Student: The target is an SOS-response transcriptional repressor, or possibly one domain of it. The site spans helices and loops, and the binder is a nanobody, numbered sequentially along its chain.

Target: MYSYLKGKIVERGMRQTIIADALGITPKSLGLKLAGKRDFKWDEVCLIQSRFFPDIDKDTLFMAAEERKGA

Starting binder: QVQLQESGGGLVQAGGSLRLSCAASGITSPPDNMAWYRQTPGKQRERIAIITEYRTTGYVDSVKGRFTISRDDAKNTMYLQMNSLIPEDTAVYYCNLQFYYRLRVTEFWGRGTQVTVSS

This is the structural model for those sequences.
Amino acid sequence: MYSYLKGKIVERGMRQTIIADALGITPKSLGLKLAGKRDFKWDEVCLIQSRFFPDIDKDTLFMAAEERKGA
Amino acid sequence: QVQLQESGGGLVQAGGSLRLSCAASGITSPPDNMAWYRQTPGKQRERIAIITEYRTTGYVDSVKGRFTISRDDAKNTMYLQMNSLIPEDTAVYYCNLQFYYRLRVTEFWGRGTQVTVSS
């Protein structure tokens, strides 16, 4: 689960469809990758960071966070 | 033909300010990203500031709080406001434009402008 990246997409007023188009994949495929149900390719990680989030290093941007129940 | 012209460089005393401009011609759409790099003799060119199409900015630590990047897509021009200059800022400054298509990037570079900060 890439909660940090998903949060930054929303925070910066971006739509997942714009990122999916930039990667050359469907919005459904991107949704699966963001949920951790499908792996990102390295080229995709690099493009997301270099084009959209050049101010955040890849390790921070793609950190996985455990979902907290009951919060 | 994409062409980039930097301006605003020169000699300035330490503590002073300069504003660099980079005017782009021959482009049909705004760049995805615009950046400033600098290079001192004997060192690799370093990206010091970047601005995205969403106006998110990034800076290296050595210039944070002193330099401000901005862009004006209506004029196809990017700016770097450099305040509180120190001799270590002496370098050739290059503007850089980035255009993305899928997983590919095309970059364009200016010729560079010299900034010299005297103590």

Tutor: Every structure and binding effect we discuss is computed, not measured.

Student: Do the binder edits D32S, G58P and Y100N improve affinity?

Tutor: No, predicted affinity drops sharply. Originally, D32 in CDR1 forms a salt bridge with target R51, and G58 in CDR2 grazes target D55. Y100 in CDR3 lies against target L47 and R51 and hydrogen-bonds to S50. The variant has no reliable pose to explain the loss, and the start remains the current lead.

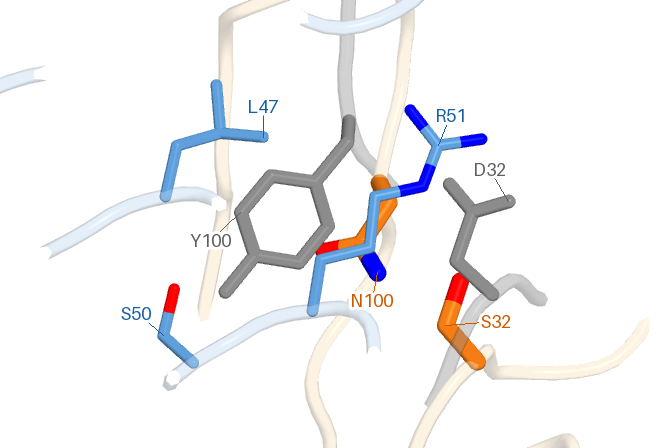
Y100N and D32S, old side chains gray and new orange, beside target L47, S50 and R51 in blue. These views use one predicted model apiece and draw its polar contacts as dashes; the description keeps to bonds found in a majority of the models.

Student: What happens to affinity with D32T, Y54W and T56N?

Tutor: It holds about steady in the prediction, so none is kept. Threonine touches target R51 without the salt bridge. In CDR2, tryptophan covers target M14 and F52 as tyrosine does, while asparagine keeps target R12 but loses D55.

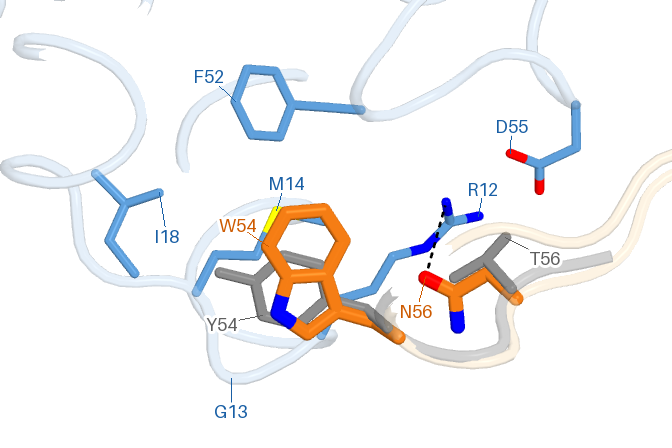
Y54W and T56N near target R12, M14, F52 and D55.

Student: Are Y54F, G58Y and Y100N expected to enhance or reduce affinity?

Tutor: To reduce it greatly, and the binder cannot be placed with confidence. Both variants carrying Y100N fare badly, which suggests the ring matters, though neither isolates it.

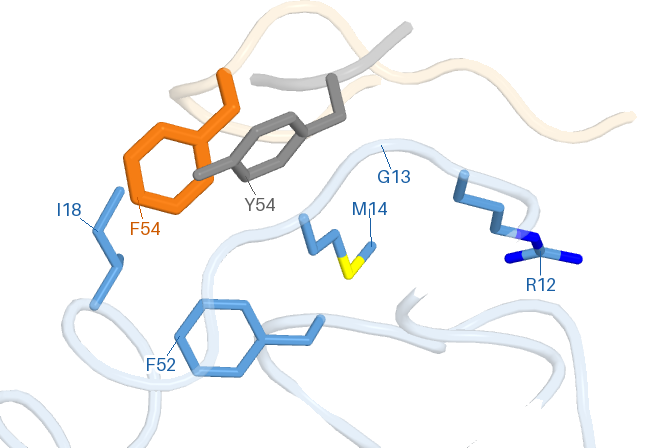
Y54F near target M14, I18 and F52.

Student: Is the variant with D32Q and T56S an upgrade or a downgrade?

Tutor: A predicted upgrade, and it becomes the current lead. Glutamine rests against target R51 without a salt bridge, and serine keeps target R12 but loses D55. Binder Y100 gains a hydrogen bond to the backbone of target S50, which may contribute.

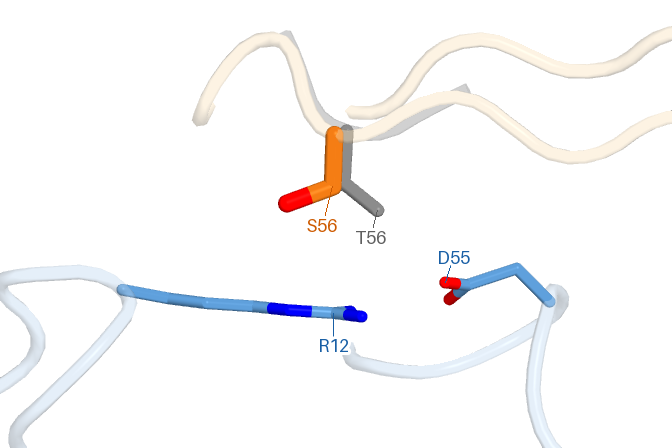
T56S beside target R12 and D55.

Student: Do T52G and Y100W improve affinity?

Tutor: No, modelled affinity drops. Glycine, lacking a side chain, gives up this CDR2 position's contact with target P54. Tryptophan still meets target S50 and R51 but loses L47 and both hydrogen bonds to S50. Binder L103 also parts from target L23.

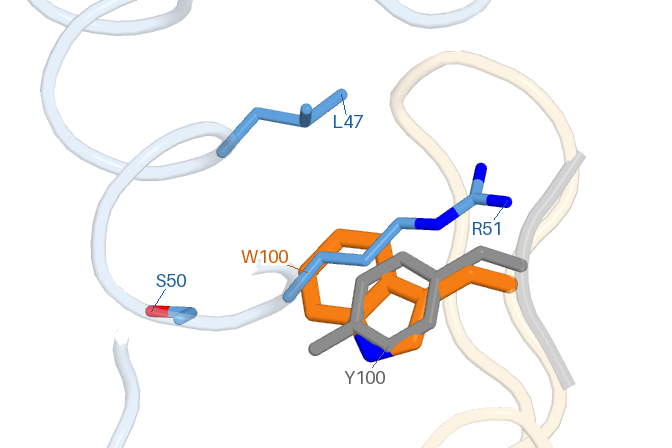
Y100W beside target L47, S50 and R51.

Student: What happens with Y54F, S56I and G58D?

Tutor: Predicted affinity rises, and all three enter the current lead. Phenylalanine keeps target M14 and F52, nonpolar partners that apparently need no hydroxyl. Isoleucine stays against target R12, and aspartate meets target D55 more fully than glycine. Binder L103 gains target E44, while binder R47 and Y100 lose hydrogen bonds to the target backbone, so the contacts don't clearly explain the gain.

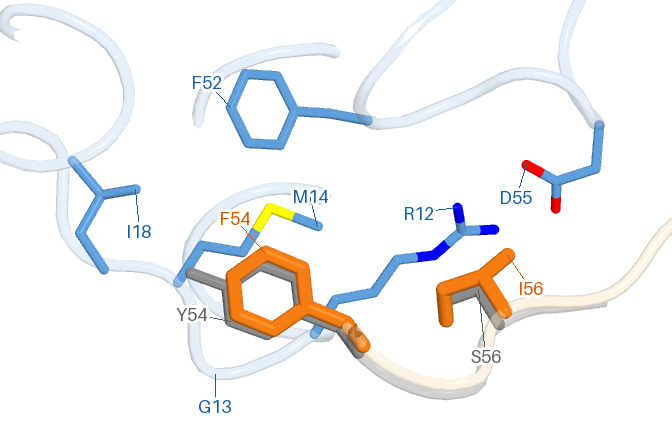
Y54F and S56I near target R12, M14, F52 and D55.

Student: Should Q32D, F54Y and Y100F enhance or reduce affinity?

Tutor: They are expected to reduce it. Aspartate restores the salt bridge to target R51, but Y54 loses target M14. F100 retains the ring's packing yet has no hydroxyl to bond with target S50, a plausible cost.

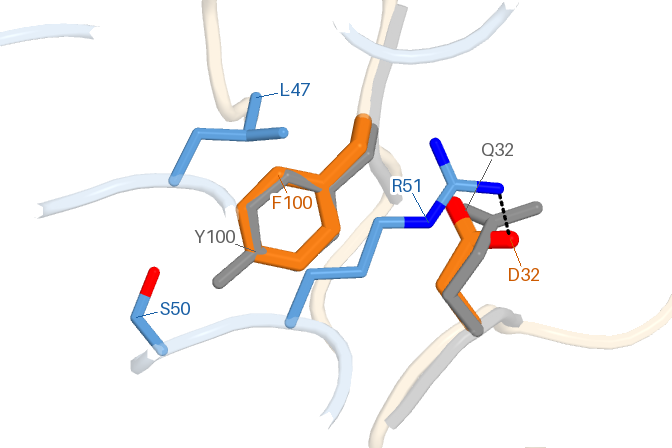
Y100F and Q32D beside target L47, S50 and R51.

Student: Is I50T with I56Y an upgrade or a downgrade?

Tutor: A large predicted downgrade. These CDR2 positions still touch target P54 and R12 respectively, so the contacts leave it unexplained. Threonine may cover the nonpolar proline less well, or tyrosine may be too bulky.

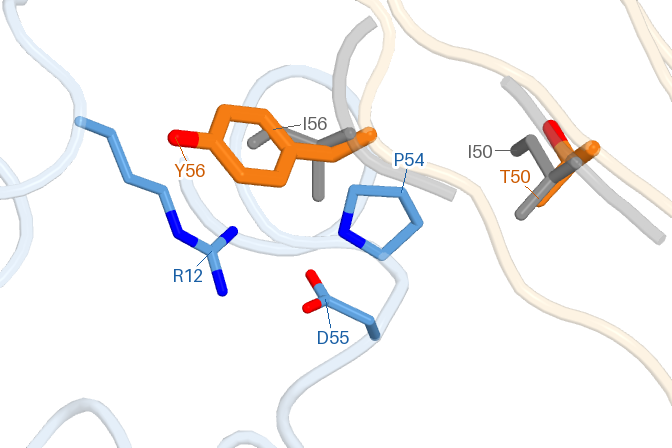
I56Y and I50T near target R12, P54 and D55.

Student: Do I50L, T52N and L103Y improve affinity?

Tutor: Yes, computed affinity improves, making this the current lead. L50 and N52 keep target P54, and the asparagine's amide adds hydrogen bonds to the backbone of target R51 and F52. In CDR3, Y103 retains leucine's contacts with target L23, D43, E44 and L47 and adds a bond to L23's backbone. Binder I56 and D58 also reach target P54, though binder N33 loses its bond to target R51. The new backbone bonds probably help, but no single edit can take the credit.

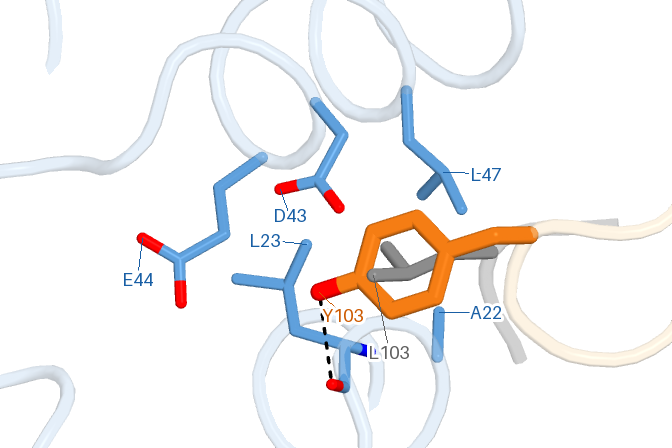
L103Y among target L23, D43, E44 and L47.

Student: What happens when I56W and Y103F are introduced?

Tutor: Predicted affinity falls. Tryptophan touches only target R12, whereas isoleucine also reaches P54 and D55. Phenylalanine keeps tyrosine's neighbours but cannot hydrogen-bond to target L23. Either loss could matter.

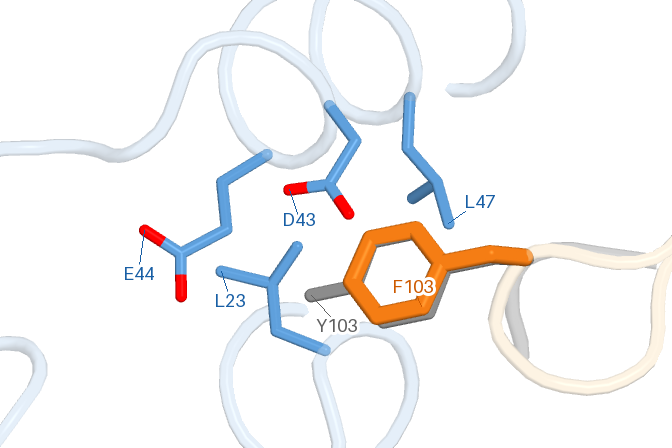
Y103F among target L23, D43, E44 and L47.

Student: Are Q32D, N52T and Y103L expected to be enhancing or reducing?

Tutor: Strongly reducing, by prediction. The salt bridge to target R51 returns, but the bonds to the target backbone at R51, F52 and L23 disappear, as does binder Y100's bond to target S50. The charge pair seems a poor substitute for them.

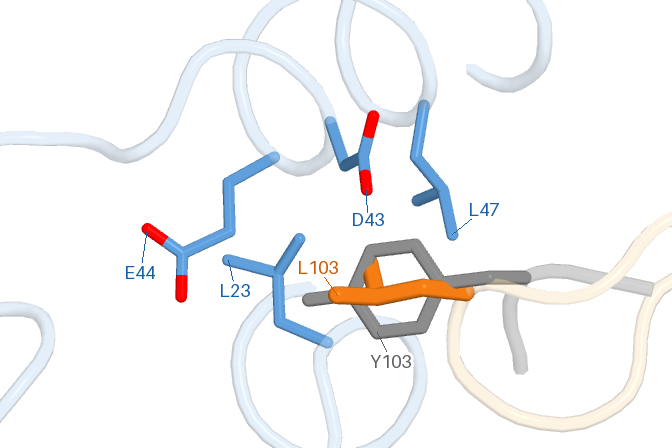
Y103L beside target L23, D43, E44 and L47.

Student: Is the variant with Q32D, E53D and Y103L an upgrade or a downgrade?

Tutor: A modelled downgrade. D32 gains a salt bridge to target R51, but CDR2 position 53 loses its own, presumably because aspartate is one carbon shorter than glutamate. Leucine loses both the packing and the hydrogen bond with target L23.

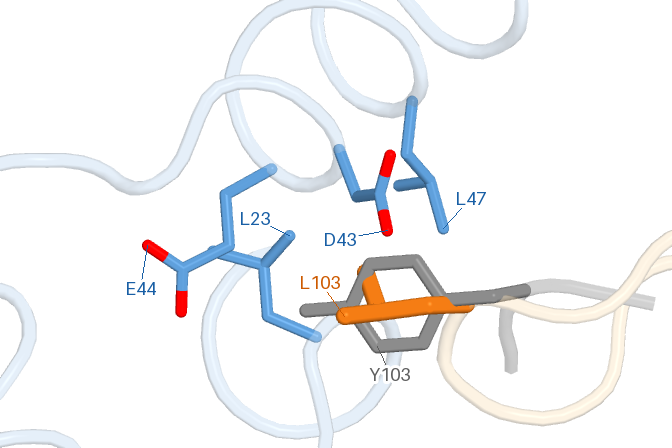
Y103L near target L23, D43, E44 and L47.

Student: Do Q32R, N33H and L50R improve affinity?

Tutor: No, predicted affinity drops steeply, with no dependable pose. In the current lead, these positions touch target R51, bond to its S50 backbone and cover its P54. Arginine might be repelled by the first and poorly matched to the last.

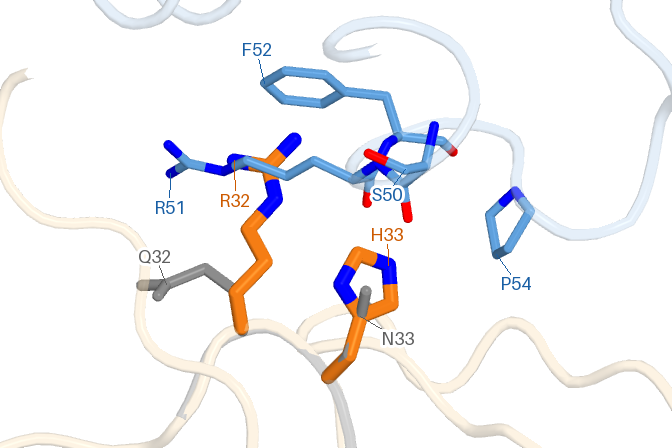
N33H and Q32R, overlaid on the earlier pose, near target S50, R51, F52 and P54.

Student: What happens with Q32M, L50Y and Y100L?

Tutor: Computed affinity falls a long way, and the new contacts are uncertain. Methionine replaces glutamine beside target R51, tyrosine may crowd target P54, and leucine cannot supply Y100's side-chain bond to target S50.

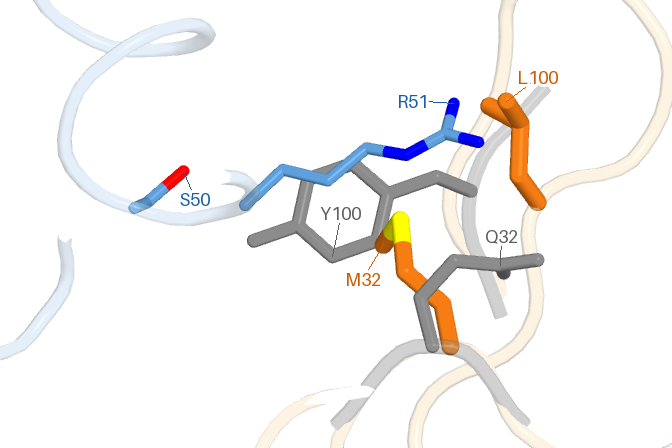
Y100L and Q32M, overlaid on the earlier pose, beside target S50 and R51.

Student: Should L50Y, Y100E and Y103F enhance or reduce affinity?

Tutor: They are expected to reduce it severely, and no trustworthy arrangement emerges. The tyrosines bonding to target S50 and L23 are both gone. L50Y appears again too, so the cause is unresolved.

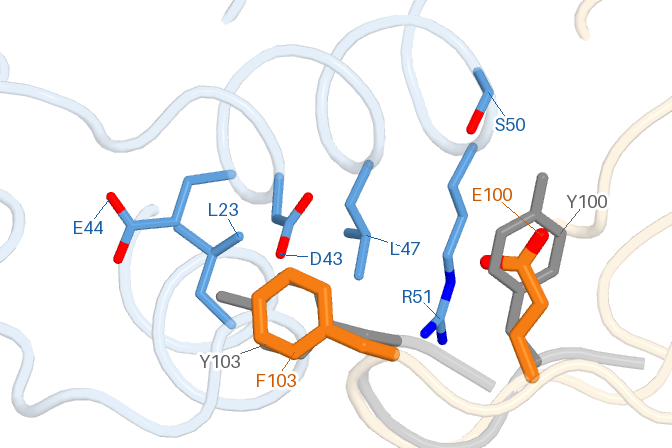
Y103F and Y100E near target L23, L47, S50 and R51.

Student: Are N33I, N52G and R102F together an upgrade or a downgrade?

Tutor: A major predicted downgrade, leaving the binder's placement unclear. In the current lead, both asparagines bond to the target backbone, while R102 in CDR3 bonds to target D21's backbone and touches G24. Removing three polar side chains may undo that anchoring.

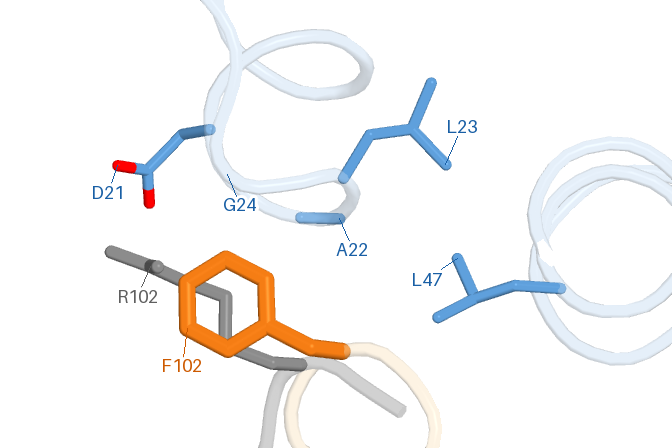
R102F, overlaid on the earlier pose, near target D21, L23 and G24.

Student: Do N33Q, L50M and Y103R improve affinity?

Tutor: No, predicted affinity drops heavily. Arginine keeps the bond to target L23 and forms salt bridges with D43 and E44, but loses L47. Methionine still meets target P54, while Q33 only brushes target S50. Binder Q32 loses target R51, and binder N52 loses target F52 and P54, suggesting a disruption that outweighs the new charge pairs.

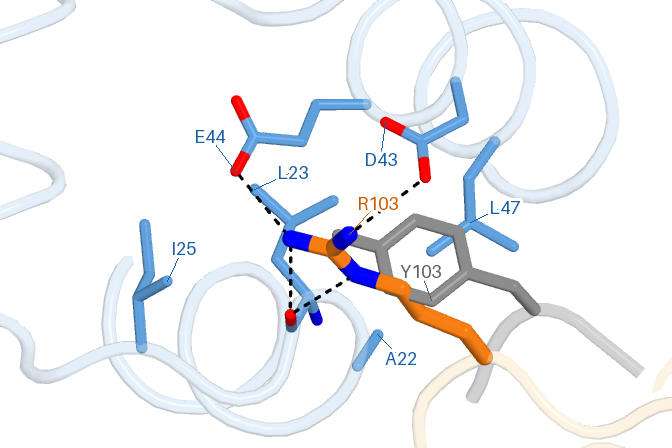
Y103R among target L23, D43, E44 and L47.

Student: Which design is best overall?

Tutor: The one carrying D32Q, I50L, T52N, Y54F, T56I, G58D and L103Y. It is predicted to bind far better than the start, with a confidently modelled interface.

Final binder: QVQLQESGGGLVQAGGSLRLSCAASGITSPPQNMAWYRQTPGKQRERIALINEFRITDYVDSVKGRFTISRDDAKNTMYLQMNSLIPEDTAVYYCNLQFYYRYRVTEFWGRGTQVTVSS

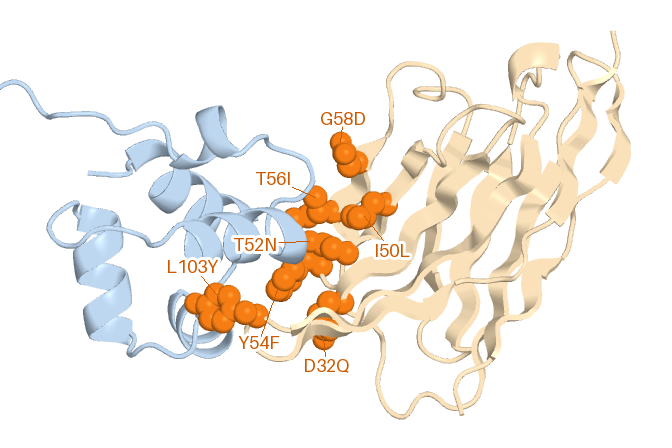
The final complex, target pale blue and binder pale orange, with side chains that differ from the start as orange spheres.

Student: What does this target want from a binder?

Tutor: The predictions favor close packing combined with hydrogen bonds, many to the target's backbone. Since the edits come in groups, each preference is an inference. In CDR3, they favor Y100 and Y103, whose rings pack while their hydroxyls can reach target S50 and L23, with R102 bonding to target D21. Binder N33 and N52 provide short amides for the target backbone from S50 to F52.

Target R51 appears to suit neutral Q32 alongside E53, an acid long enough for a salt bridge. The favored nonpolar groups are L50 on target P54, F54 on target M14 and F52, and I56 across target R12, P54 and D55, with binder D58 alongside.

The predictions argue against replacing those tyrosines or asparagines, putting polar or aromatic residues at binder position 50 or large rings at 56, and trading backbone hydrogen bonds for extra salt bridges.